# Fitting a nanobody to the helical face of a BolA protein

How do you grip a surface where oily and charged side chains sit side by side? On this BolA family transcriptional regulator from unclassified Pelagibacteraceae, a helical face mixes leucine and tyrosine with arginines and asparagines, and a strand runs alongside. A binder has to cover the greasy parts without stranding the polar ones.

The target sequence: MINCMNLEKIKNLLINISQFEIIKIIDNSSSHASHKGVQGLLNNLTHVEIHVKNPNNLNRLDIHRQIYNNLNSEIELGLHSIEIKILKN

The starting nanobody: QVQLQESGGGLVQPGGSLRLSCAASGRTDNIIMMSWFRQAPGKEREFVAVALGYSSTTFYADSVQGRFTVSRDDAKNTVYLQMNSLKPEDTAVYYCAIDRLVSDSSSYRYWGQGTQVTVSS

Computed backbone of the complex, before any changes:
Amino acid sequence: MINCMNLEKIKNLLINISQFEIIKIIDNSSSHASHKGVQGLLNNLTHVEIHVKNPNNLNRLDIHRQIYNNLNSEIELGLHSIEIKILKN
Amino acid sequence: QVQLQESGGGLVQPGGSLRLSCAASGRTDNIIMMSWFRQAPGKEREFVAVALGYSSTTFYADSVQGRFTVSRDDAKNTVYLQMNSLKPEDTAVYYCAIDRLVSDSSSYRYWGQGTQVTVSS
Repeated sequence: MINCMNLEKIKNLLINISQFEIIKIIDNSSSHASHKGVQGLLNNLTHVEIHVKNPNNLNRLDIHRQIYNNLNSEIELGLHSIEIKILKN
Repeated sequence: QVQLQESGGGLVQPGGSLRLSCAASGRTDNIIMMSWFRQAPGKEREFVAVALGYSSTTFYADSVQGRFTVSRDDAKNTVYLQMNSLKPEDTAVYYCAIDRLVSDSSSYRYWGQGTQVTVSS
């Protein structure tokens, strides 16, 4: 339940991105729950993996910047690992 | 506000190495990118390398790929540029830049003052 709400929150924060496509969002927080930096924050999103397609050949740094900018509120709440995979078109 | 101080520049022979450092102070939370740029005389400033703040991912300009390595020490809020196999065309003022999240959906870029690197026999 809580992880589903966290993923939906991330999806909604990224919904207005139009220059590239968000394909998949994976919450990896539970796989890292025993990590010292995240223990005790199991109900908070700490680690996320985002898969994107870049059909318009946007600069890779701009993809990262747009995602980081839109996730600022989650970063302030403890999100500190954002892995972005740019999938083959 | 973020203040940036570059160091480590100097004169070096072709094929030599230098390591640049850039220490950030002030508001250093929420740094999303730590980057190096350079500007040669008579040319526009160009991107060199970037270390991302929330992953281990780095990116390099094609002209330095395989010769330069960017890294960061988050405990010291410092980004480094290890420059190996230096060439005369690497001669430039090297600038540190940091992107910091400042509000909803935005970030602000801060620049250092630059450090001179001269590659010459």

Numbering runs sequentially along each chain and follows no antibody scheme. Every structure and binding outcome here comes from computation, with nothing measured in the lab. Each round alters the best design so far, which we call the parent.

## CDR3 and the target's asparagines

We begin with D104E+S107G. The binder's Asp104 grazes target Asn72, and its Ser107 hydrogen-bonds to Asn69. What do these changes do to predicted binding?

It becomes much weaker, and the model finds no convincing way to dock the variant. Glycine has no hydroxyl to offer Asn69, though the longer acid at 104 may share the blame.

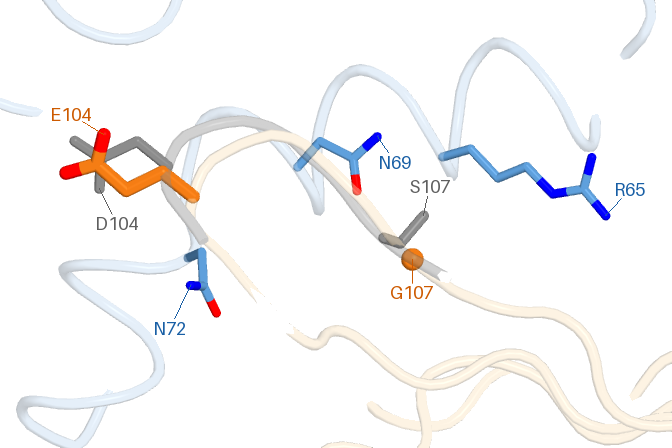
D104E+S107G near target Arg65, Asn69 and Asn72, with old side chains gray, new ones orange and target residues blue. Throughout, dashed lines are the polar contacts of just the one model drawn; some don't hold up in repeat predictions, and the text doesn't count them.

In V50G+S105T, the binder's Val50 rests on target Leu61, while Ser105 hydrogen-bonds to Asn69 through its backbone and also to Asn70. True or false: variant and parent are predicted to bind about equally?

False: the variant fares far worse, with no reliable pose. Removing valine's side chain probably uncovers Leu61, and threonine's branch may crowd the loop.

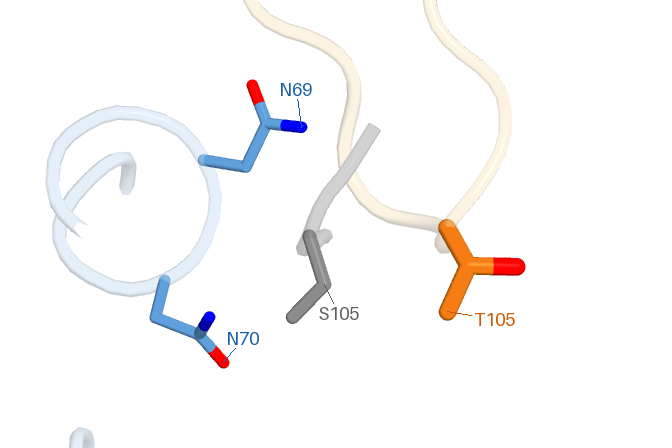
S105T overlaid on the parent's pose, with target Asn69 and Asn70.

## Around the target's Leu61, His64 and Tyr68

Next is F59W+S103G. The binder's Phe59 lies against target Arg60, Leu61 and His64, and the backbone of Ser103 hydrogen-bonds to Asn72. Does the variant gain or lose predicted affinity?

It gains, and becomes the parent. Trp59 touches the same residues, plausibly covering them more fully with its larger ring. Gly103 keeps the backbone bond, which needs no side chain. Either change could be responsible.

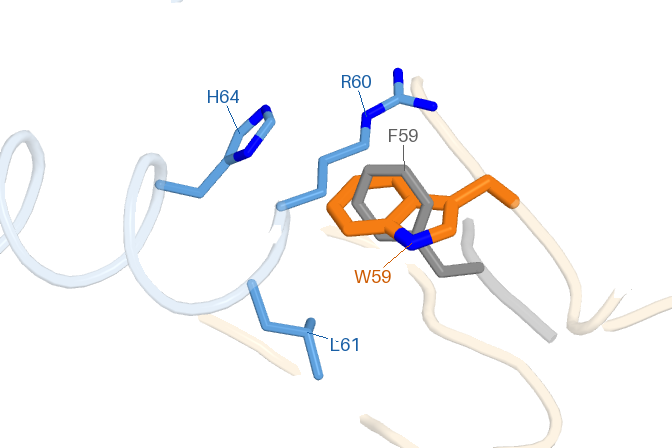
F59W beside target Arg60, Leu61 and His64.

L52W+Y54V alters CDR2. The binder's Leu52 touches target His64 and Tyr68. Its Tyr54 nestles among Tyr68, Ile75, His80 and Ile82, and forms a backbone hydrogen bond with Ile82. How would you sum up the predicted effect?

Binding is greatly reduced, and no dependable pose emerges. Valine likely leaves much of tyrosine's space empty, while tryptophan may be too large for position 52.

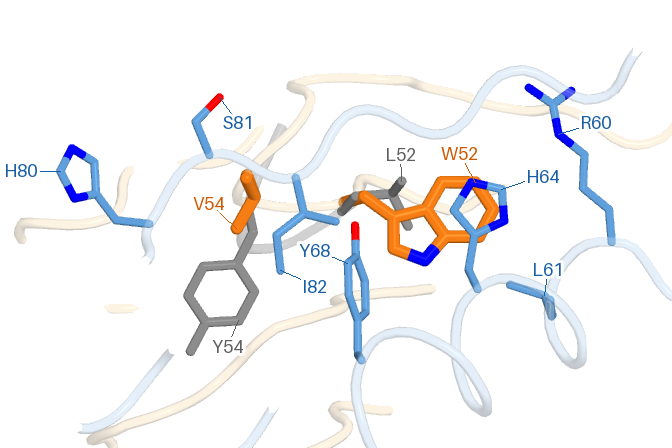
L52W+Y54V overlaid on the parent's pose, with target residues including His64, Tyr68, His80 and Ile82.

Now take M33F+D99E. The binder's Met33 contacts target Leu61, His64 and Arg65, and Asp99 forms a salt bridge with that arginine. Is the variant expected to bind more tightly or more loosely?

More tightly, so both changes are kept. Phe33 retains methionine's partners and reaches Tyr68 too, while Glu99 keeps the salt bridge and also lies against Arg65. This added packing apparently outweighs the contacts lost from binder Phe47 to Leu61, Leu52 to Tyr68, and Ser107 to Asn69.

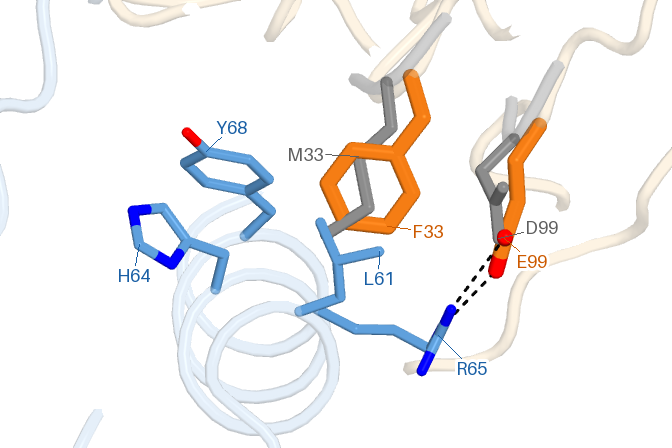
M33F+D99E with target Leu61, His64, Arg65 and Tyr68.

I32E+L101N changes the binder's Ile32, which leans on target Tyr68, and Leu101, which meets Tyr68, Asn69 and Asn72. What happens to predicted binding?

It weakens sharply, leaving no credible complex. Both changes put polar groups where hydrocarbon met the tyrosine ring, and burying them probably costs too much.

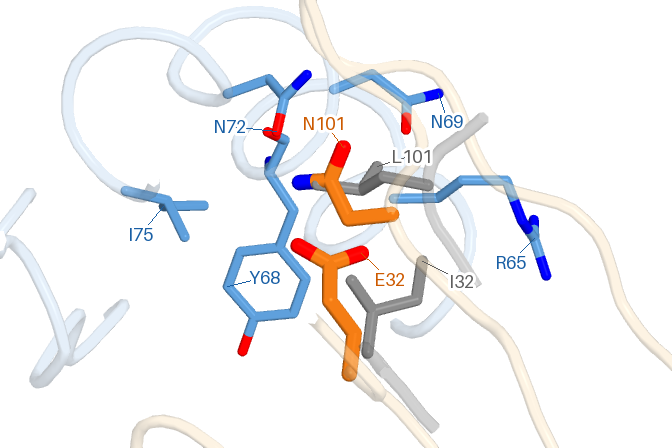
I32E+L101N overlaid on the parent's pose, with target Arg65, Tyr68, Asn69, Asn72 and Ile75.

## The edges of the interface

With S105N+R109N, we change the binder's Ser105, now resting against target Asn69, and Arg109, which sits near the similarly charged Arg65. Is it true that predicted binding stays about level?

No, the variant is worse. Asn105 packs against Asn69 and hydrogen-bonds to it, while Asn109 makes no lasting target contact. New bonds and less repulsion sound helpful, so the contacts do not explain the loss.

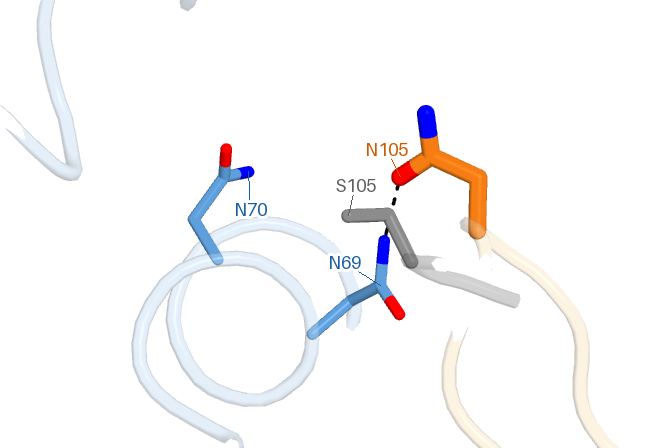
S105N beside target Asn69 and Asn70.

In S56R+G103Y, the binder's Ser56 only brushes target Glu83, and Gly103 by now only brushes Asn72. Does predicted affinity rise or fall?

It falls a long way. Both new residues remain on the fringe, and Arg56 forms no salt bridge with Glu83. The contacts show no cause, although bulkier residues might disturb the loops.

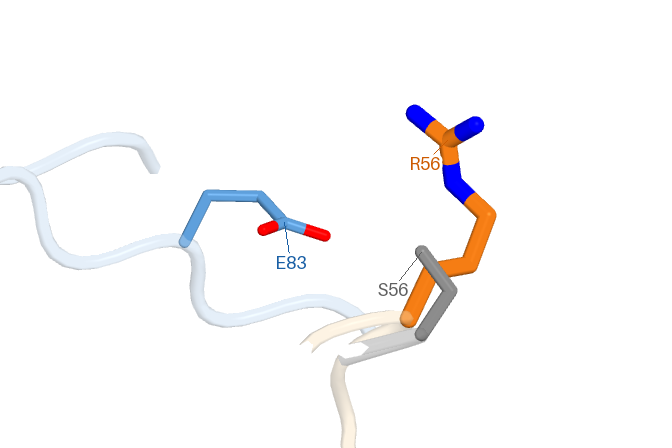
S56R near target Glu83.

V50S+S55N replaces the binder's Val50, still on target Leu61, and Ser55, which skims Tyr68, Ile82 and Glu83. What is the computed effect on binding?

It is much reduced, with no trustworthy pose. Serine, like glycine earlier, would give Leu61 little nonpolar cover, though neither change is tested alone.

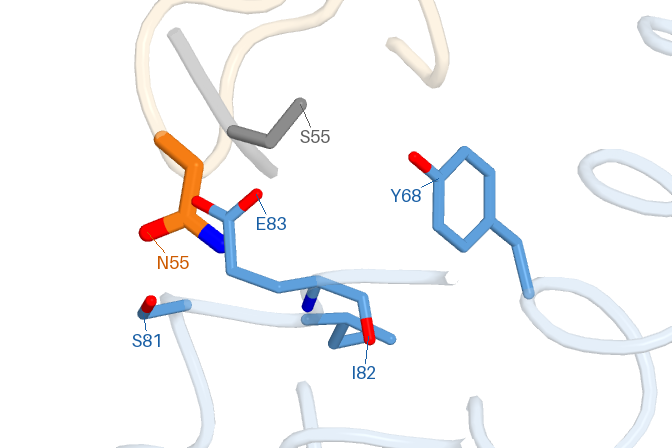
S55N overlaid on the parent's pose, with target Tyr68, Ser81, Ile82 and Glu83.

## The target's strand and Arg65

Consider Y54F+E99D. The binder's Tyr54 sits between target Tyr68 and the strand at Ile82, and Glu99 pairs with Arg65. Is the modelled grip tighter or looser?

Far looser, and the model cannot place the binder with confidence. Aspartate served in the starting design, so the missing tyrosine hydroxyl may matter, or the shorter acid may no longer suit an interface containing Phe33.

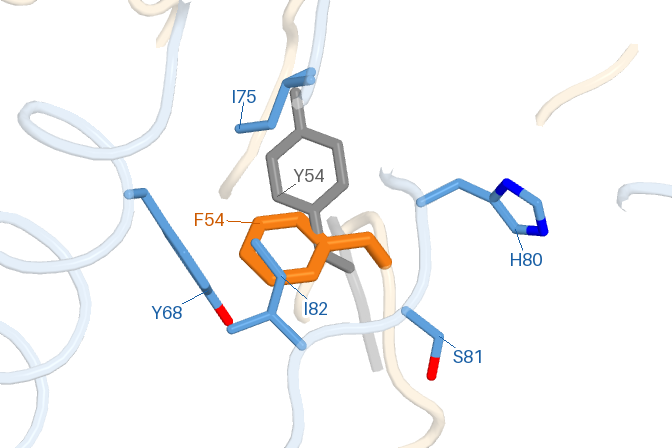
Y54F overlaid on the parent's pose, with target Tyr68, Ile75, His80, Ser81 and Ile82.

F33W+S55P changes the binder's Phe33, which spans target Leu61, His64, Arg65 and Tyr68, and the lightly engaged Ser55. How does predicted binding respond?

It becomes much weaker, with no settled pose. Tryptophan may overfill the space, or proline may distort the backbone beside the binder's Tyr54.

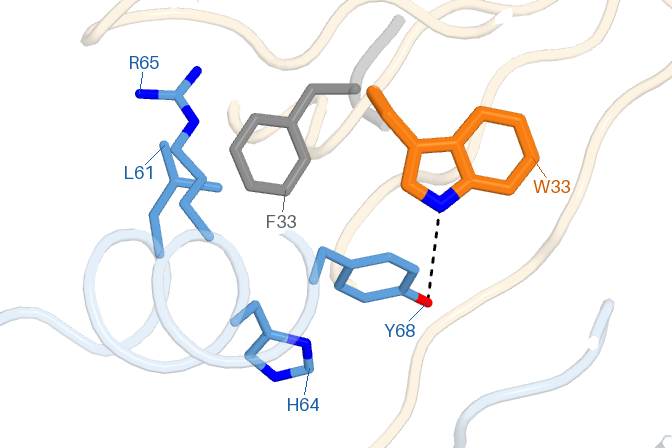
F33W with target Leu61, His64, Arg65 and Tyr68.

Y54W+S56T swaps the binder's Tyr54, which packs against target Tyr68, Ile75, His80 and Ile82, and Ser56, at the fringe of Glu83. True or false: the model rates variant and parent about equally?

False: the variant is far worse. Trp54 keeps the backbone bond to Ile82 but stops packing against that residue, while Ser55 and the Thr56 backbone gain hydrogen bonds to Glu83. Those exposed bonds may be poor compensation for a snug ring.

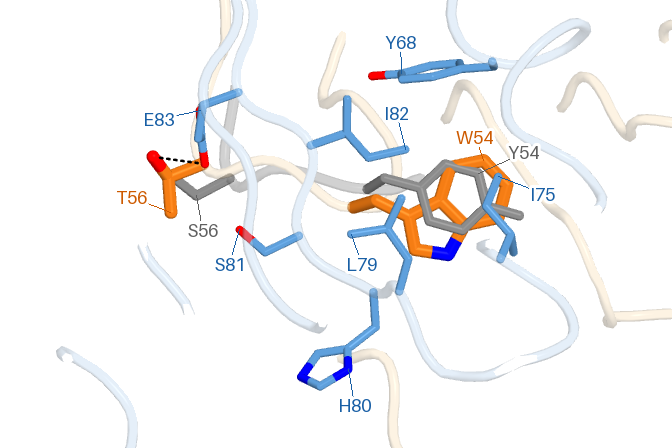
Y54W+S56T with target residues including Tyr68, Ile75, His80, Ile82 and Glu83.

In T57A+E99Q, the binder's Thr57 hardly reaches target Glu83, while Glu99 holds the salt bridge to Arg65. Is predicted affinity gained or lost?

Much is lost, and the docking becomes uncertain. Glutamine has glutamate's shape without its charge, making the broken salt bridge the likelier cause.

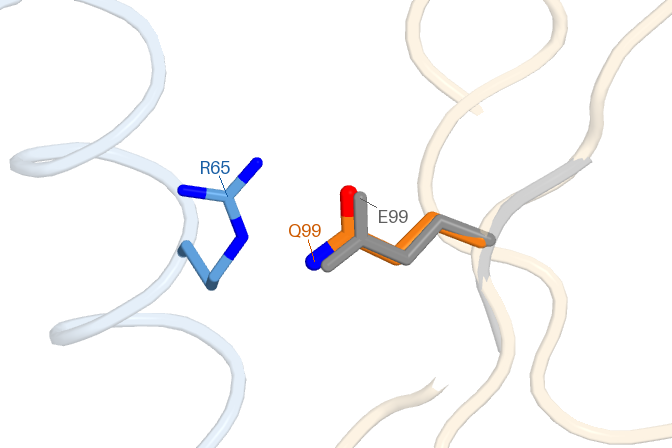
E99Q overlaid on the parent's pose, with target Arg65.

I32Y+E99Q combines that change opposite target Arg65 with one at the binder's Ile32, which touches Tyr68. How does predicted binding come out?

Greatly reduced, with no convincing pose. The shared E99Q points toward the missing charge, so we learn little about tyrosine at 32.

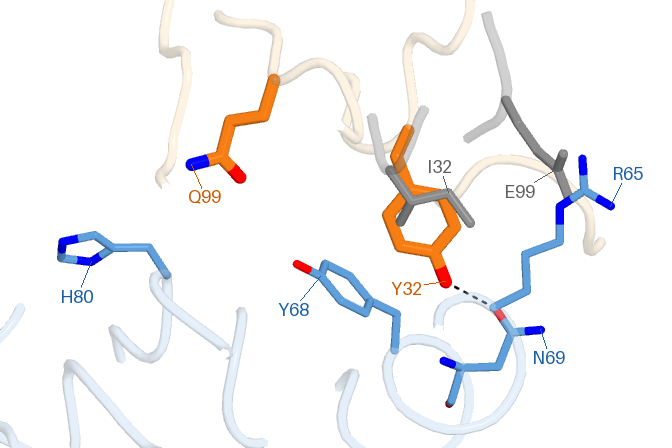
I32Y+E99Q with target Arg65, Tyr68, Asn69 and His80.

Y54E+E99N replaces the binder's ring beside target Ile75 and Ile82, along with its acid facing Arg65. Should we expect tighter or looser binding from the model?

Much looser, with no reliable complex. A charge would enter a largely nonpolar niche just as Arg65 loses its salt bridge, and either could be enough.

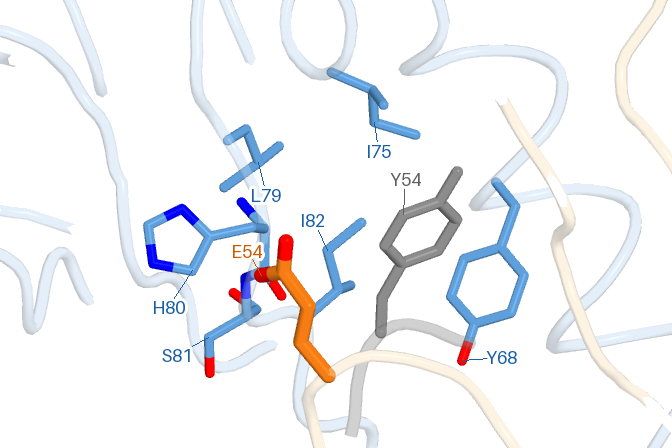
Y54E overlaid on the parent's pose, with target residues including Tyr68, Ile75, His80 and Ile82.

## CDR1 and CDR3 along the helical face

In N30R+S106G, the binder's Asn30 grazes target Asn72, Ile75 and Glu76, and Ser106 grazes Asn69. What follows for predicted binding?

It becomes stronger, and this variant is the new parent. Arg30 hydrogen-bonds to Asn72 and lies against Glu76, forming a salt bridge. Gly106 stays peripheral, while Gly103 regains its backbone bond to Asn72. Arginine's reach and charge are the likely explanation, but glycine may also help the loop settle.

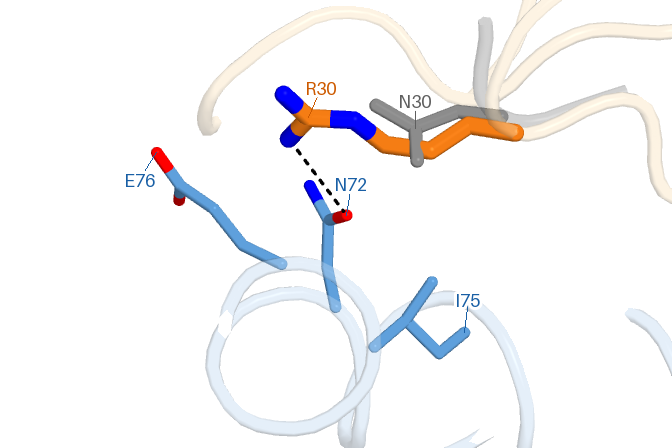
N30R with target Asn72, Ile75 and Glu76.

F33V+L101A changes the binder's Phe33, lying across target Leu61, His64, Arg65 and Tyr68, and Leu101, against Tyr68, Asn69 and Asn72. Is it true that predicted binding holds steady?

No, it is far worse, and no dependable pose is found. Both replacements are nonpolar but smaller, which probably leaves gaps around Tyr68.

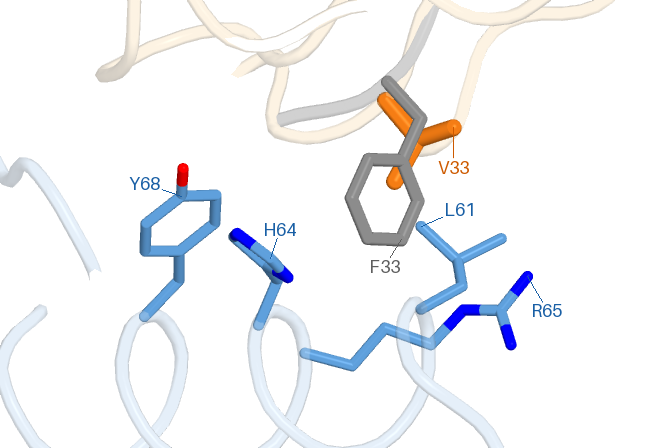
F33V with target Leu61, His64, Arg65 and Tyr68.

## What this target wants

The best design carries N30R+M33F+F59W+D99E+S103G+S106G. It is predicted to bind far better than the starting nanobody, with a confidently modelled interface.

Its sequence: QVQLQESGGGLVQPGGSLRLSCAASGRTDRIIFMSWFRQAPGKEREFVAVALGYSSTTWYADSVQGRFTVSRDDAKNTVYLQMNSLKPEDTAVYYCAIERLVGDSGSYRYWGQGTQVTVSS

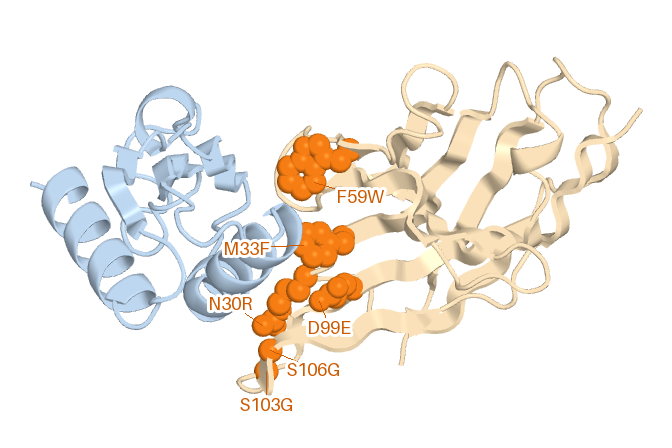
The whole final complex, with the target pale blue, the binder pale orange and side chains that differ from the start as orange spheres.

Because changes come in pairs, individual preferences remain inferences. The predictions favor a closely fitted hydrophobic center. The binder's Phe33, Val50, Leu52 and Trp59 cover the target's Leu61 and His64 region, and its Ile32 and Leu101 flank Tyr68. Position 54 appears to want tyrosine, packed between helix and strand with its backbone bonded to target Ile82.

Around that center, the predictions favor complementary charges: glutamate at binder position 99 for target Arg65, and arginine at 30 for Glu76. Glycine suits binder position 103, where the backbone makes the bond to target Asn72.

They disfavor shrinking the central side chains or making them polar, removing the charge at 99, and adding bulk indiscriminately, since tryptophan accompanies a predicted gain at 59 but losses at 33, 52 and 54. Extra hydrogen bonds at the rim are no guarantee of better predicted binding.